# A nanobody against a glycosyltransferase family 1 protein

Target sequence: MFEEKLDALAQMMAEHMAAPFPPGFRGLSIAGRDMVLLDADSYAYAAVVLEGPLEERRRAGLSRLTEAFEKVLPAIGDEYGAKYYTHVRDMAVLAAEIETLRDK

Starting nanobody (VHH): EVQLVESGGGVVQPGGSLRLSCAASGFIISRHITYWYRQAAGIERELIASITRKGRINYVDSVKGRFTISRDNSENTMYLQMNSLRAEDTGLYYCAALEIDLELFSGNFYWGQGTLVTVSS

Backbone model:
């Protein structure tokens, strides 16, 4: 249940690290987001959540990050880029789900 | 400078065992999430095992019950004990580590160079 979500997050992060960064996305901004920073920020939140609860101020940041994907994903035209960032979005969403369970 | 160095690979018959080592320098291995990956010829690199800072361990199904990840903090080394080896376990084995900087709220991922495991009769 809760442990299963932590295991799933760890698996998704390891899969992410094995996937090549999309060609042409370095220096690219989509929907107001630098694509390298979006990737790196999502990864950092996921990594910290694996280790324990976020501080309250960080939970707000994670929430804003997950919302950013609503505008970013539809704006990605590249097929591989969209797949890559869908995985990144799913990592961030899972991290947020874990934090919601911890908040109860 | 952060470095990860794998060793212990070699040639072994099916059903055999090997113990891989991942020696860390430039950081304390137990303070990081660490991983084992493998890559067979013509296949993308895949995660096989991980261990968190607090010792939470995860394995992929294909190695569960046969492989055991562990750490020796006095040697700053992570291990992968590989038992009941099969031909499909042949490949280049990498260790990796995730360094989280909580002050900067950022992560850095480090890879080793790999050690070759060949399972053949």
């Amino acid at each position: 249940m809760f442990e299963e979500k932590l295991d799933a997050l760890a698996q998704m992060m390891a899969e992410h690290m094995a996937a090549p960064f999309p060609p042409g996305f370095r220096g690219l901004s989509i929907a107001g987001r630098d694509m390298v920073l979006l990737d790196a920020d999502s990864y950092a939140y996921a990594a910290v959540v694996l280790e324990g609860p976020l501080e309250e101020r960080r939970r707000a940041g994670l929430s804003r990050l997950t919302e950013a994907f609503e505008k970013v994903l539809p704006a990605i035209g590249d097929e591989y880029g969209a797949k890559y960032y869908t995985h990144v979005r799913d990592m961030a969403v899972l991290a947020a789900e874990i934090e919601t369970l911890r908040d109860k | 400078e952060v470095q990860l160095v794998e060793s212990g690979g070699g040639v072994v018959q099916p059903g055999g065992s090997l113990r891989l080592s991942c020696a860390a320098s430039g950081f304390i291995i137990s303070r990081h999430i660490t991983y084992w990956y493998r890559q067979a010829a013509g296949i993308e690199r895949e995660l096989i095992a991980s261990i968190t800072r607090k010792g939470r361990i995860n394995y992929v199904d294909s190695v569960k019950g046969r492989f055991t990840i562990s750490r020796d903090n006095s040697e700053n080394t992570m291990y992968l004990q590989m038992n009941s080896l099969r031909a499909e376990d042949t490949g280049l084995y990498y260790c990796a580590a995730l360094e989280i900087d909580l002050e900067l709220f950022s992560g850095n991922f480090y890879w080793g160079q790999g050690t070759l495991v060949t399972v053949s009769s």

The site on the target is mostly helical. One stretch carries acidic E3 and D7, followed by A10, Q11, M13, A14 and M17. Another carries the largely nonpolar Y43, A44, Y45, A47, V48 and L50, followed by E51 and R58. Numbering is sequential along each chain, with no antibody scheme.

All structures and outcomes here are computed, so the verdicts reflect predicted interface scores rather than measured affinities. Each trial makes one or two swaps in the best design so far and is judged against it.

## The three binding loops

Trial 1 makes F105->Y in CDR3, and predicted affinity decreases. The swap adds a hydroxyl to the ring. Neither the start nor this variant can be placed reliably on the target, so contacts cannot explain the result.

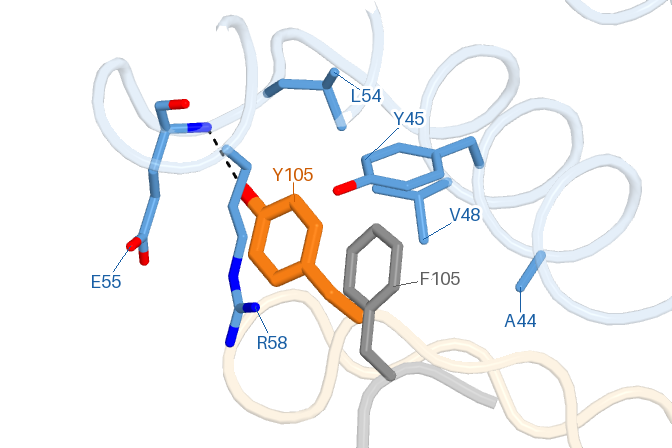
F105->Y near target A44, Y45, V48 and R58, with the old side chain gray, the new one orange and target residues blue. Dashes in these pictures mark polar contacts in a single prediction; the text goes by what most predictions agree on, which may be fewer bonds.

Trial 2, I33->E/R56->K, is inferior by the score. CDR1 trades a hydrophobic side chain for an acid, while CDR2 keeps its positive charge. The pose remains uncertain, and neither swap can be singled out.

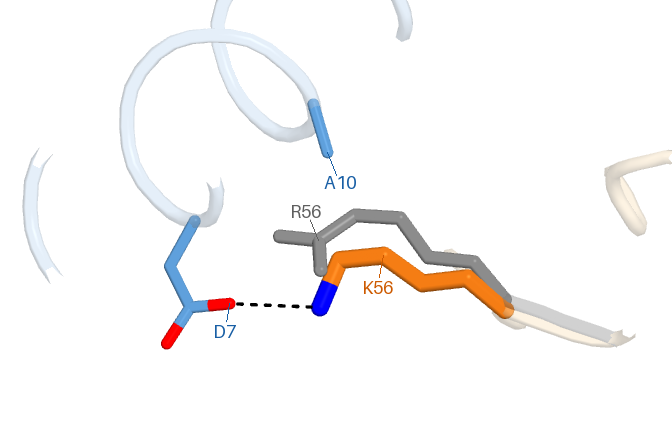
R56->K near target D7 and A10, with the old binder laid onto the new pose.

Trial 3, R53->H/G107->E, is predicted to bind worse. CDR2 loses a positive charge and CDR3 gains a negative one, again without a dependable pose to interpret.

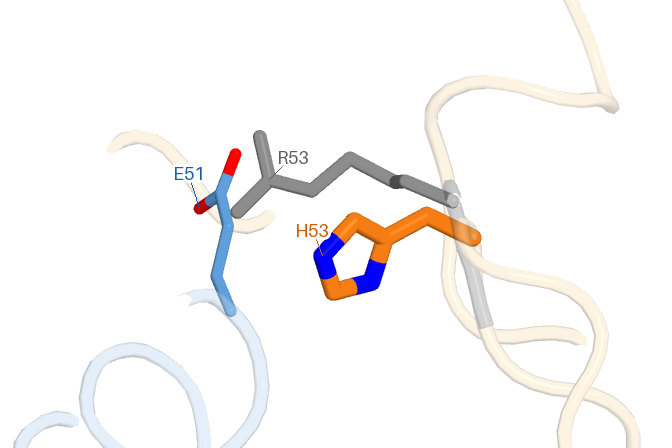
R53->H beside target E51.

In trial 4, I100->N/F105->Y, the predicted effect is negative. Both swaps make CDR3 more polar, but there are no trustworthy contacts to compare.

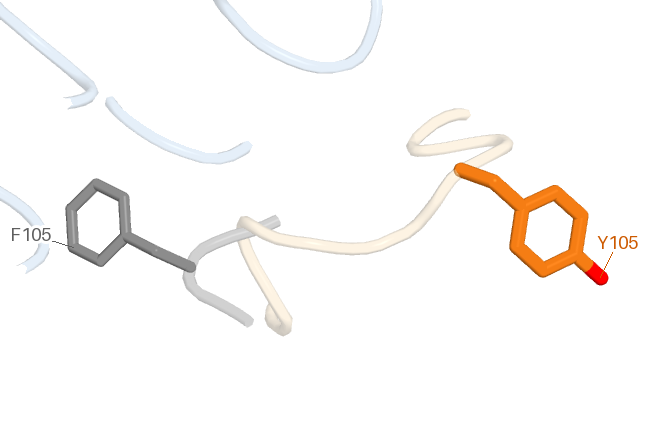
F105->Y with the old binder laid onto the new pose and no target residue close enough to draw.

With Y35->M/T52->N in trial 5, predicted affinity decreases. CDR1 loses an aromatic ring and CDR2 gains an amide. The binder's placement is still unresolved, as is the cause.

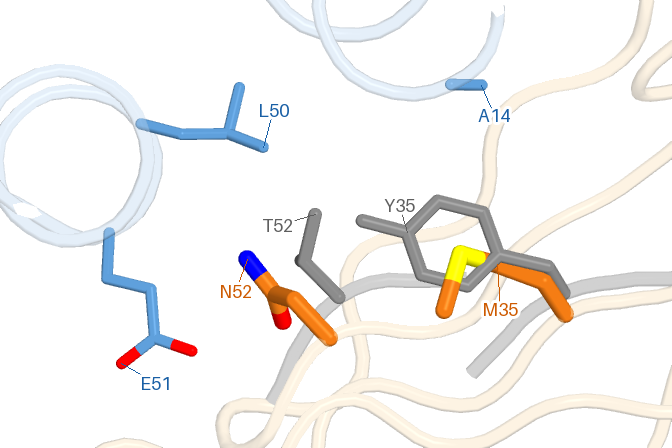
Y35->M/T52->N with target A14, L50 and E51.

Trial 6, L98->V/F109->V, is inferior by the score. Two hydrophobic CDR3 side chains shrink, with no reliable pose to show the consequences. The start remains the best design so far.

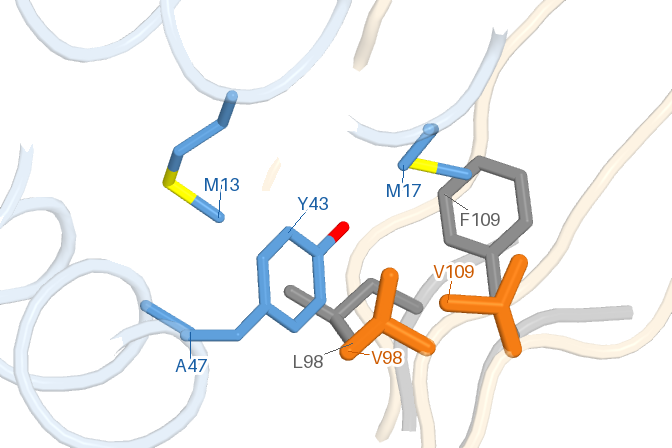
L98->V/F109->V among target M13, M17, Y43 and A47.

## CDR3 and the helix around target V48

Trial 7 makes L102->V, and predicted affinity increases greatly. The model now settles on a pose, with binder V102 resting against target V48 and E51. Valine is shorter than leucine and branches nearer the backbone, so it may fit this surface better or favor a suitable loop shape. The swap is carried forward.

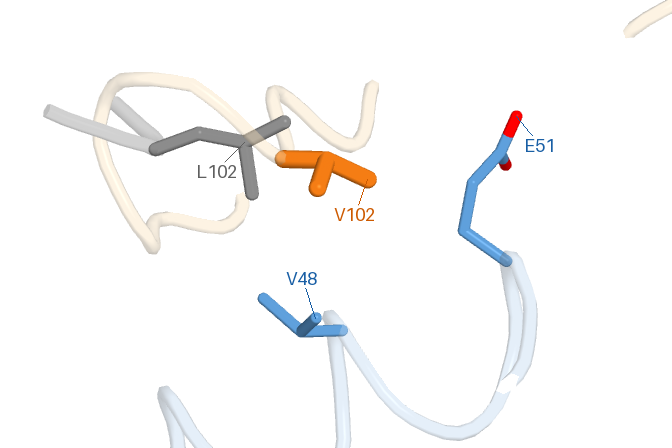
L102->V beside target V48 and E51.

Trial 8, F105->E, is predicted to bind far worse. Binder F105 lies against target A44, Y45, V48 and R58, whereas the glutamate variant has no dependable pose. A carboxylate probably cannot replace a broad nonpolar ring on this patch, even with an arginine nearby.

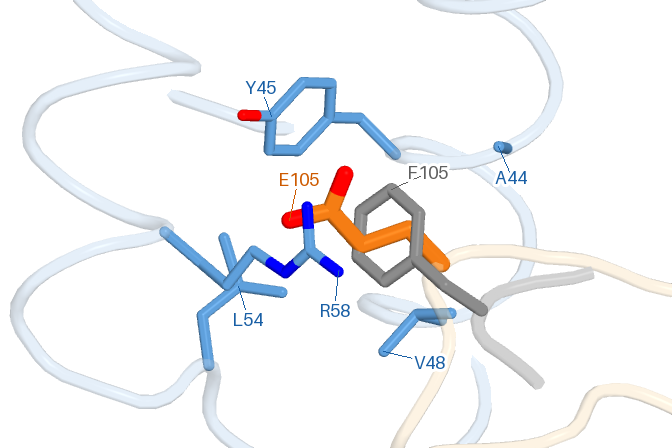
F105->E overlaid on the earlier pose, near target A44, Y45, V48 and R58.

## The loops across both helical stretches

Trial 9, N58->Q/F109->I, has a large negative predicted effect. Beforehand, binder N58 in CDR2 grazes target D7 and Q11, and binder F109 sits against target M17. Afterward the pose is uncertain. Aromatic rings pair well with methionine, so losing the ring is a plausible cause, though the swaps are not separated.

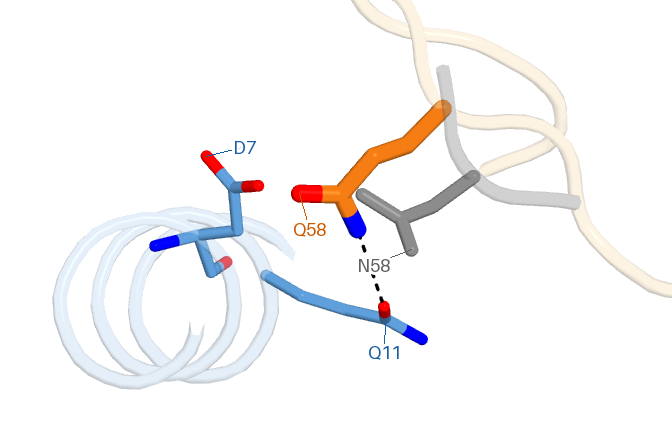
N58->Q near target D7 and Q11.

Trial 10, I33->V/S106->G, is inferior by the score. Binder position 33 keeps its faint contact with target A10 and L50, and position 106 brushes target A44 as well as V48. Elsewhere, binder R56 gains a salt bridge to target E3, while binder L98 and F105 gain packing against target M13 and L54, respectively. These added contacts do not explain the decline.

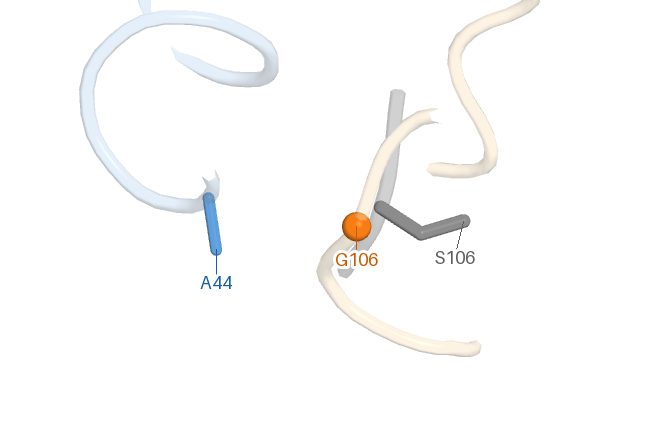
S106->G beside target A44.

With R53->H/F105->D in trial 11, predicted affinity decreases sharply. Binder R53 normally forms a salt bridge with target E51 and a hydrogen bond to the backbone of target L50, but the variant cannot be placed reliably. Histidine is shorter and mostly neutral. Still, trial 8 suggests that an acid at binder position 105 could account for the loss alone.

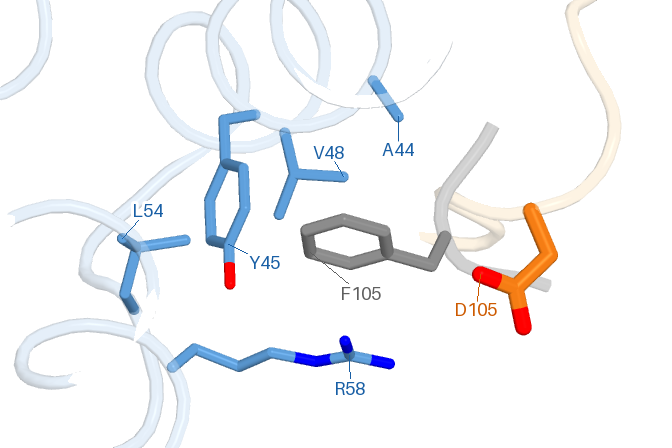
F105->D overlaid on the earlier pose, with target A44, Y45, V48 and R58.

Trial 12, I57->T/N58->K, is predicted to bind better. Binder position 57 has no consistent target contact before or after. Binder K58 packs against target D7, which asparagine only grazes, and binder R56 trades packing against D7 for a salt bridge to target E3. Extra positive charge plausibly suits this acidic end of the helix, although neither swap is tested alone. Both are carried forward.

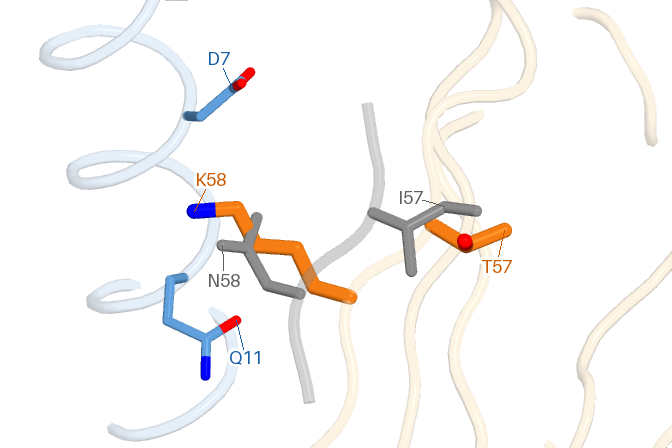
I57->T/N58->K with target D7 and Q11.

## CDR3 and the surface around target L50

Trial 13, I100->D/F109->S, is far inferior by the score. Binder I100 lies against target A47, L50 and E51, and binder F109 covers target M17. With two small polar replacements, the model no longer finds a convincing pose. Lost hydrophobic packing at either position could be responsible.

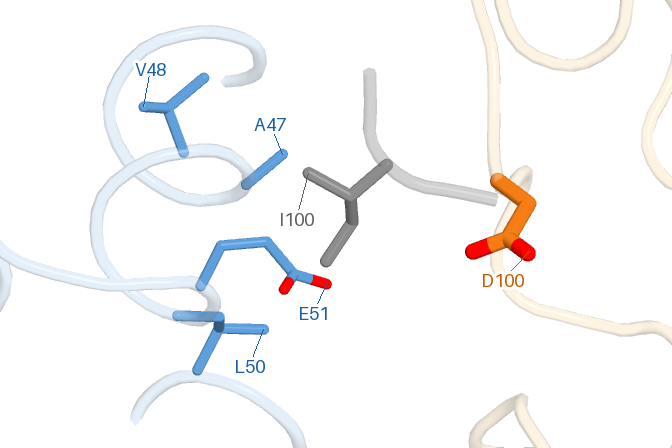
I100->D overlaid on the earlier pose, near target A47, V48, L50 and E51.

In trial 14, I100->Y/F105->I, the predicted effect is strongly negative. The pose that sets binder I100 on target A47 and L50, and binder F105 on target Y45 and V48, becomes uncertain. The loop still offers one ring and one branched side chain at these positions, in reversed order, which suggests that shape matters as well as hydrophobicity.

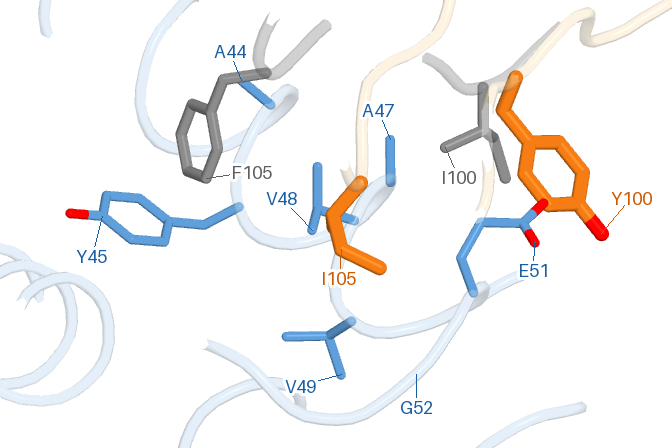
I100->Y/F105->I overlaid on the earlier pose, with target A44, Y45, A47, V48 and E51.

Trial 15 makes L98->G, and predicted affinity decreases steeply. Binder L98 only skims target M13, Y43 and L50, yet the glycine variant has no reliable pose. Such light contacts hardly explain so large a loss. Leucine may support the base of CDR3, where glycine would leave a gap and loosen the backbone.

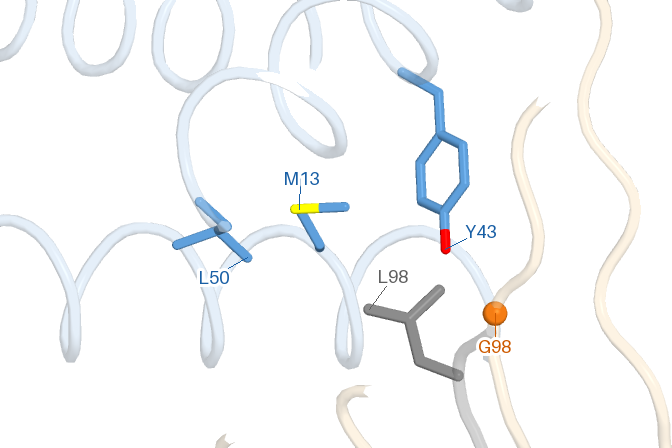
L98->G among target M13, Y43 and L50.

## CDR1 and the far side of CDR3

Trial 16, I33->W/S106->E, is superior by the score. Binder W33 packs against target A10 and L50, which isoleucine scarcely reaches. Binder E106, like the serine, only brushes target A47 and V48. Binder Y35 also gains a hydrogen bond to the backbone of target A10, and binder L98 settles against target M13. The larger ring may fill space between the helices, though the glutamate could contribute too. Both swaps are kept.

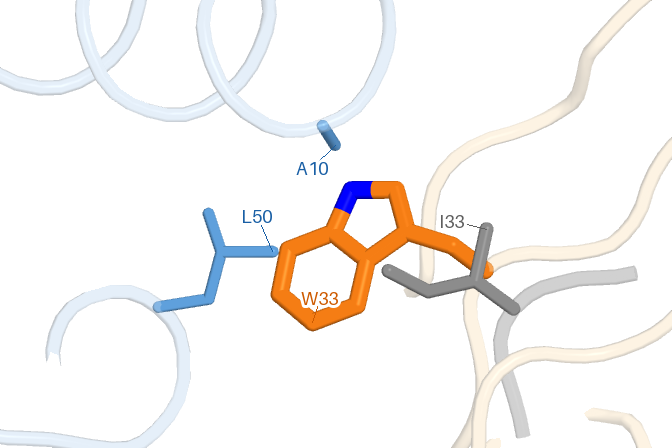
I33->W beside target A10 and L50.

In trial 17, W33->Y/G107->A, predicted affinity is essentially unchanged. Binder Y33 preserves the packing against target A10 and L50. Binder A107 rests on target Y43, where glycine only grazes Y43 and A47. Either ring may serve at position 33, unless the two swaps offset each other. The best design so far stays as it is.

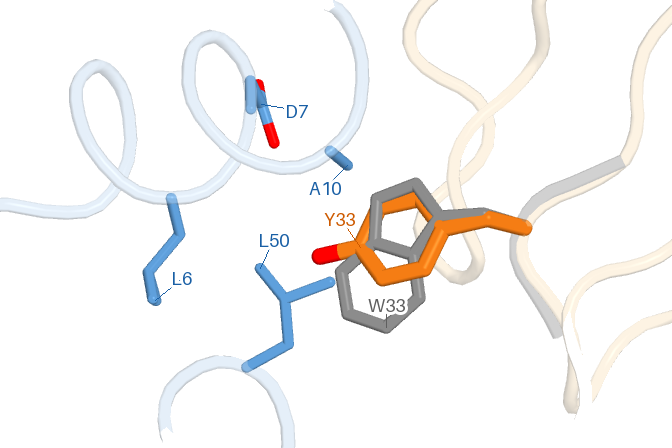
W33->Y with target L6, D7, A10 and L50.

## The whole interface

The best design overall comes from trial 16 and carries I33->W/I57->T/N58->K/L102->V/S106->E. It is predicted to bind far better than the start, with moderate confidence in the modelled interface.

Final sequence: EVQLVESGGGVVQPGGSLRLSCAASGFIISRHWTYWYRQAAGIERELIASITRKGRTKYVDSVKGRFTISRDNSENTMYLQMNSLRAEDTGLYYCAALEIDVELFEGNFYWGQGTLVTVSS

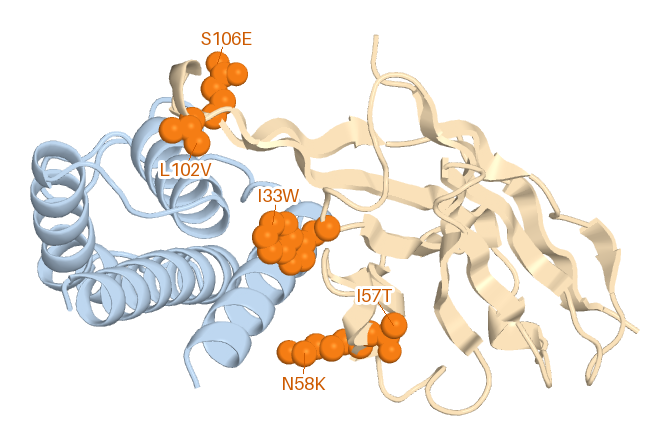
The final complex, with the target pale blue, the binder pale orange and side chains that differ from the start as orange spheres.

The predictions favor a hydrophobic CDR3 with particular shapes. Valine at binder position 102, against target V48 and E51, is the one gain traced to a single swap. Around it, the favored residues are isoleucine at 100 against target A47 and L50, phenylalanine at 105 across target A44, Y45, V48 and R58, leucine at 98 on target M13, and phenylalanine at 109 on target M17.

In CDR1, the predictions favor an aromatic ring at 33, alongside Y35 and its hydrogen bond to the target backbone. In CDR2 they favor positive charge: binder R53 pairs with target E51, K54 with target E3, and R56 with target E3 and D7. Binder K58 lies against target Q11 in the final model, and binder S50 hydrogen-bonds to the same residue. The binder's framework, untested here, adds Y37 and L47 around target A14, E44 on target P20 and W111 on target M17.

The predictions disfavor an acid or tyrosine at binder position 105 and glycine at 98. Replacing binder R53, I100 or F109 also looks risky, although that evidence comes only from paired swaps.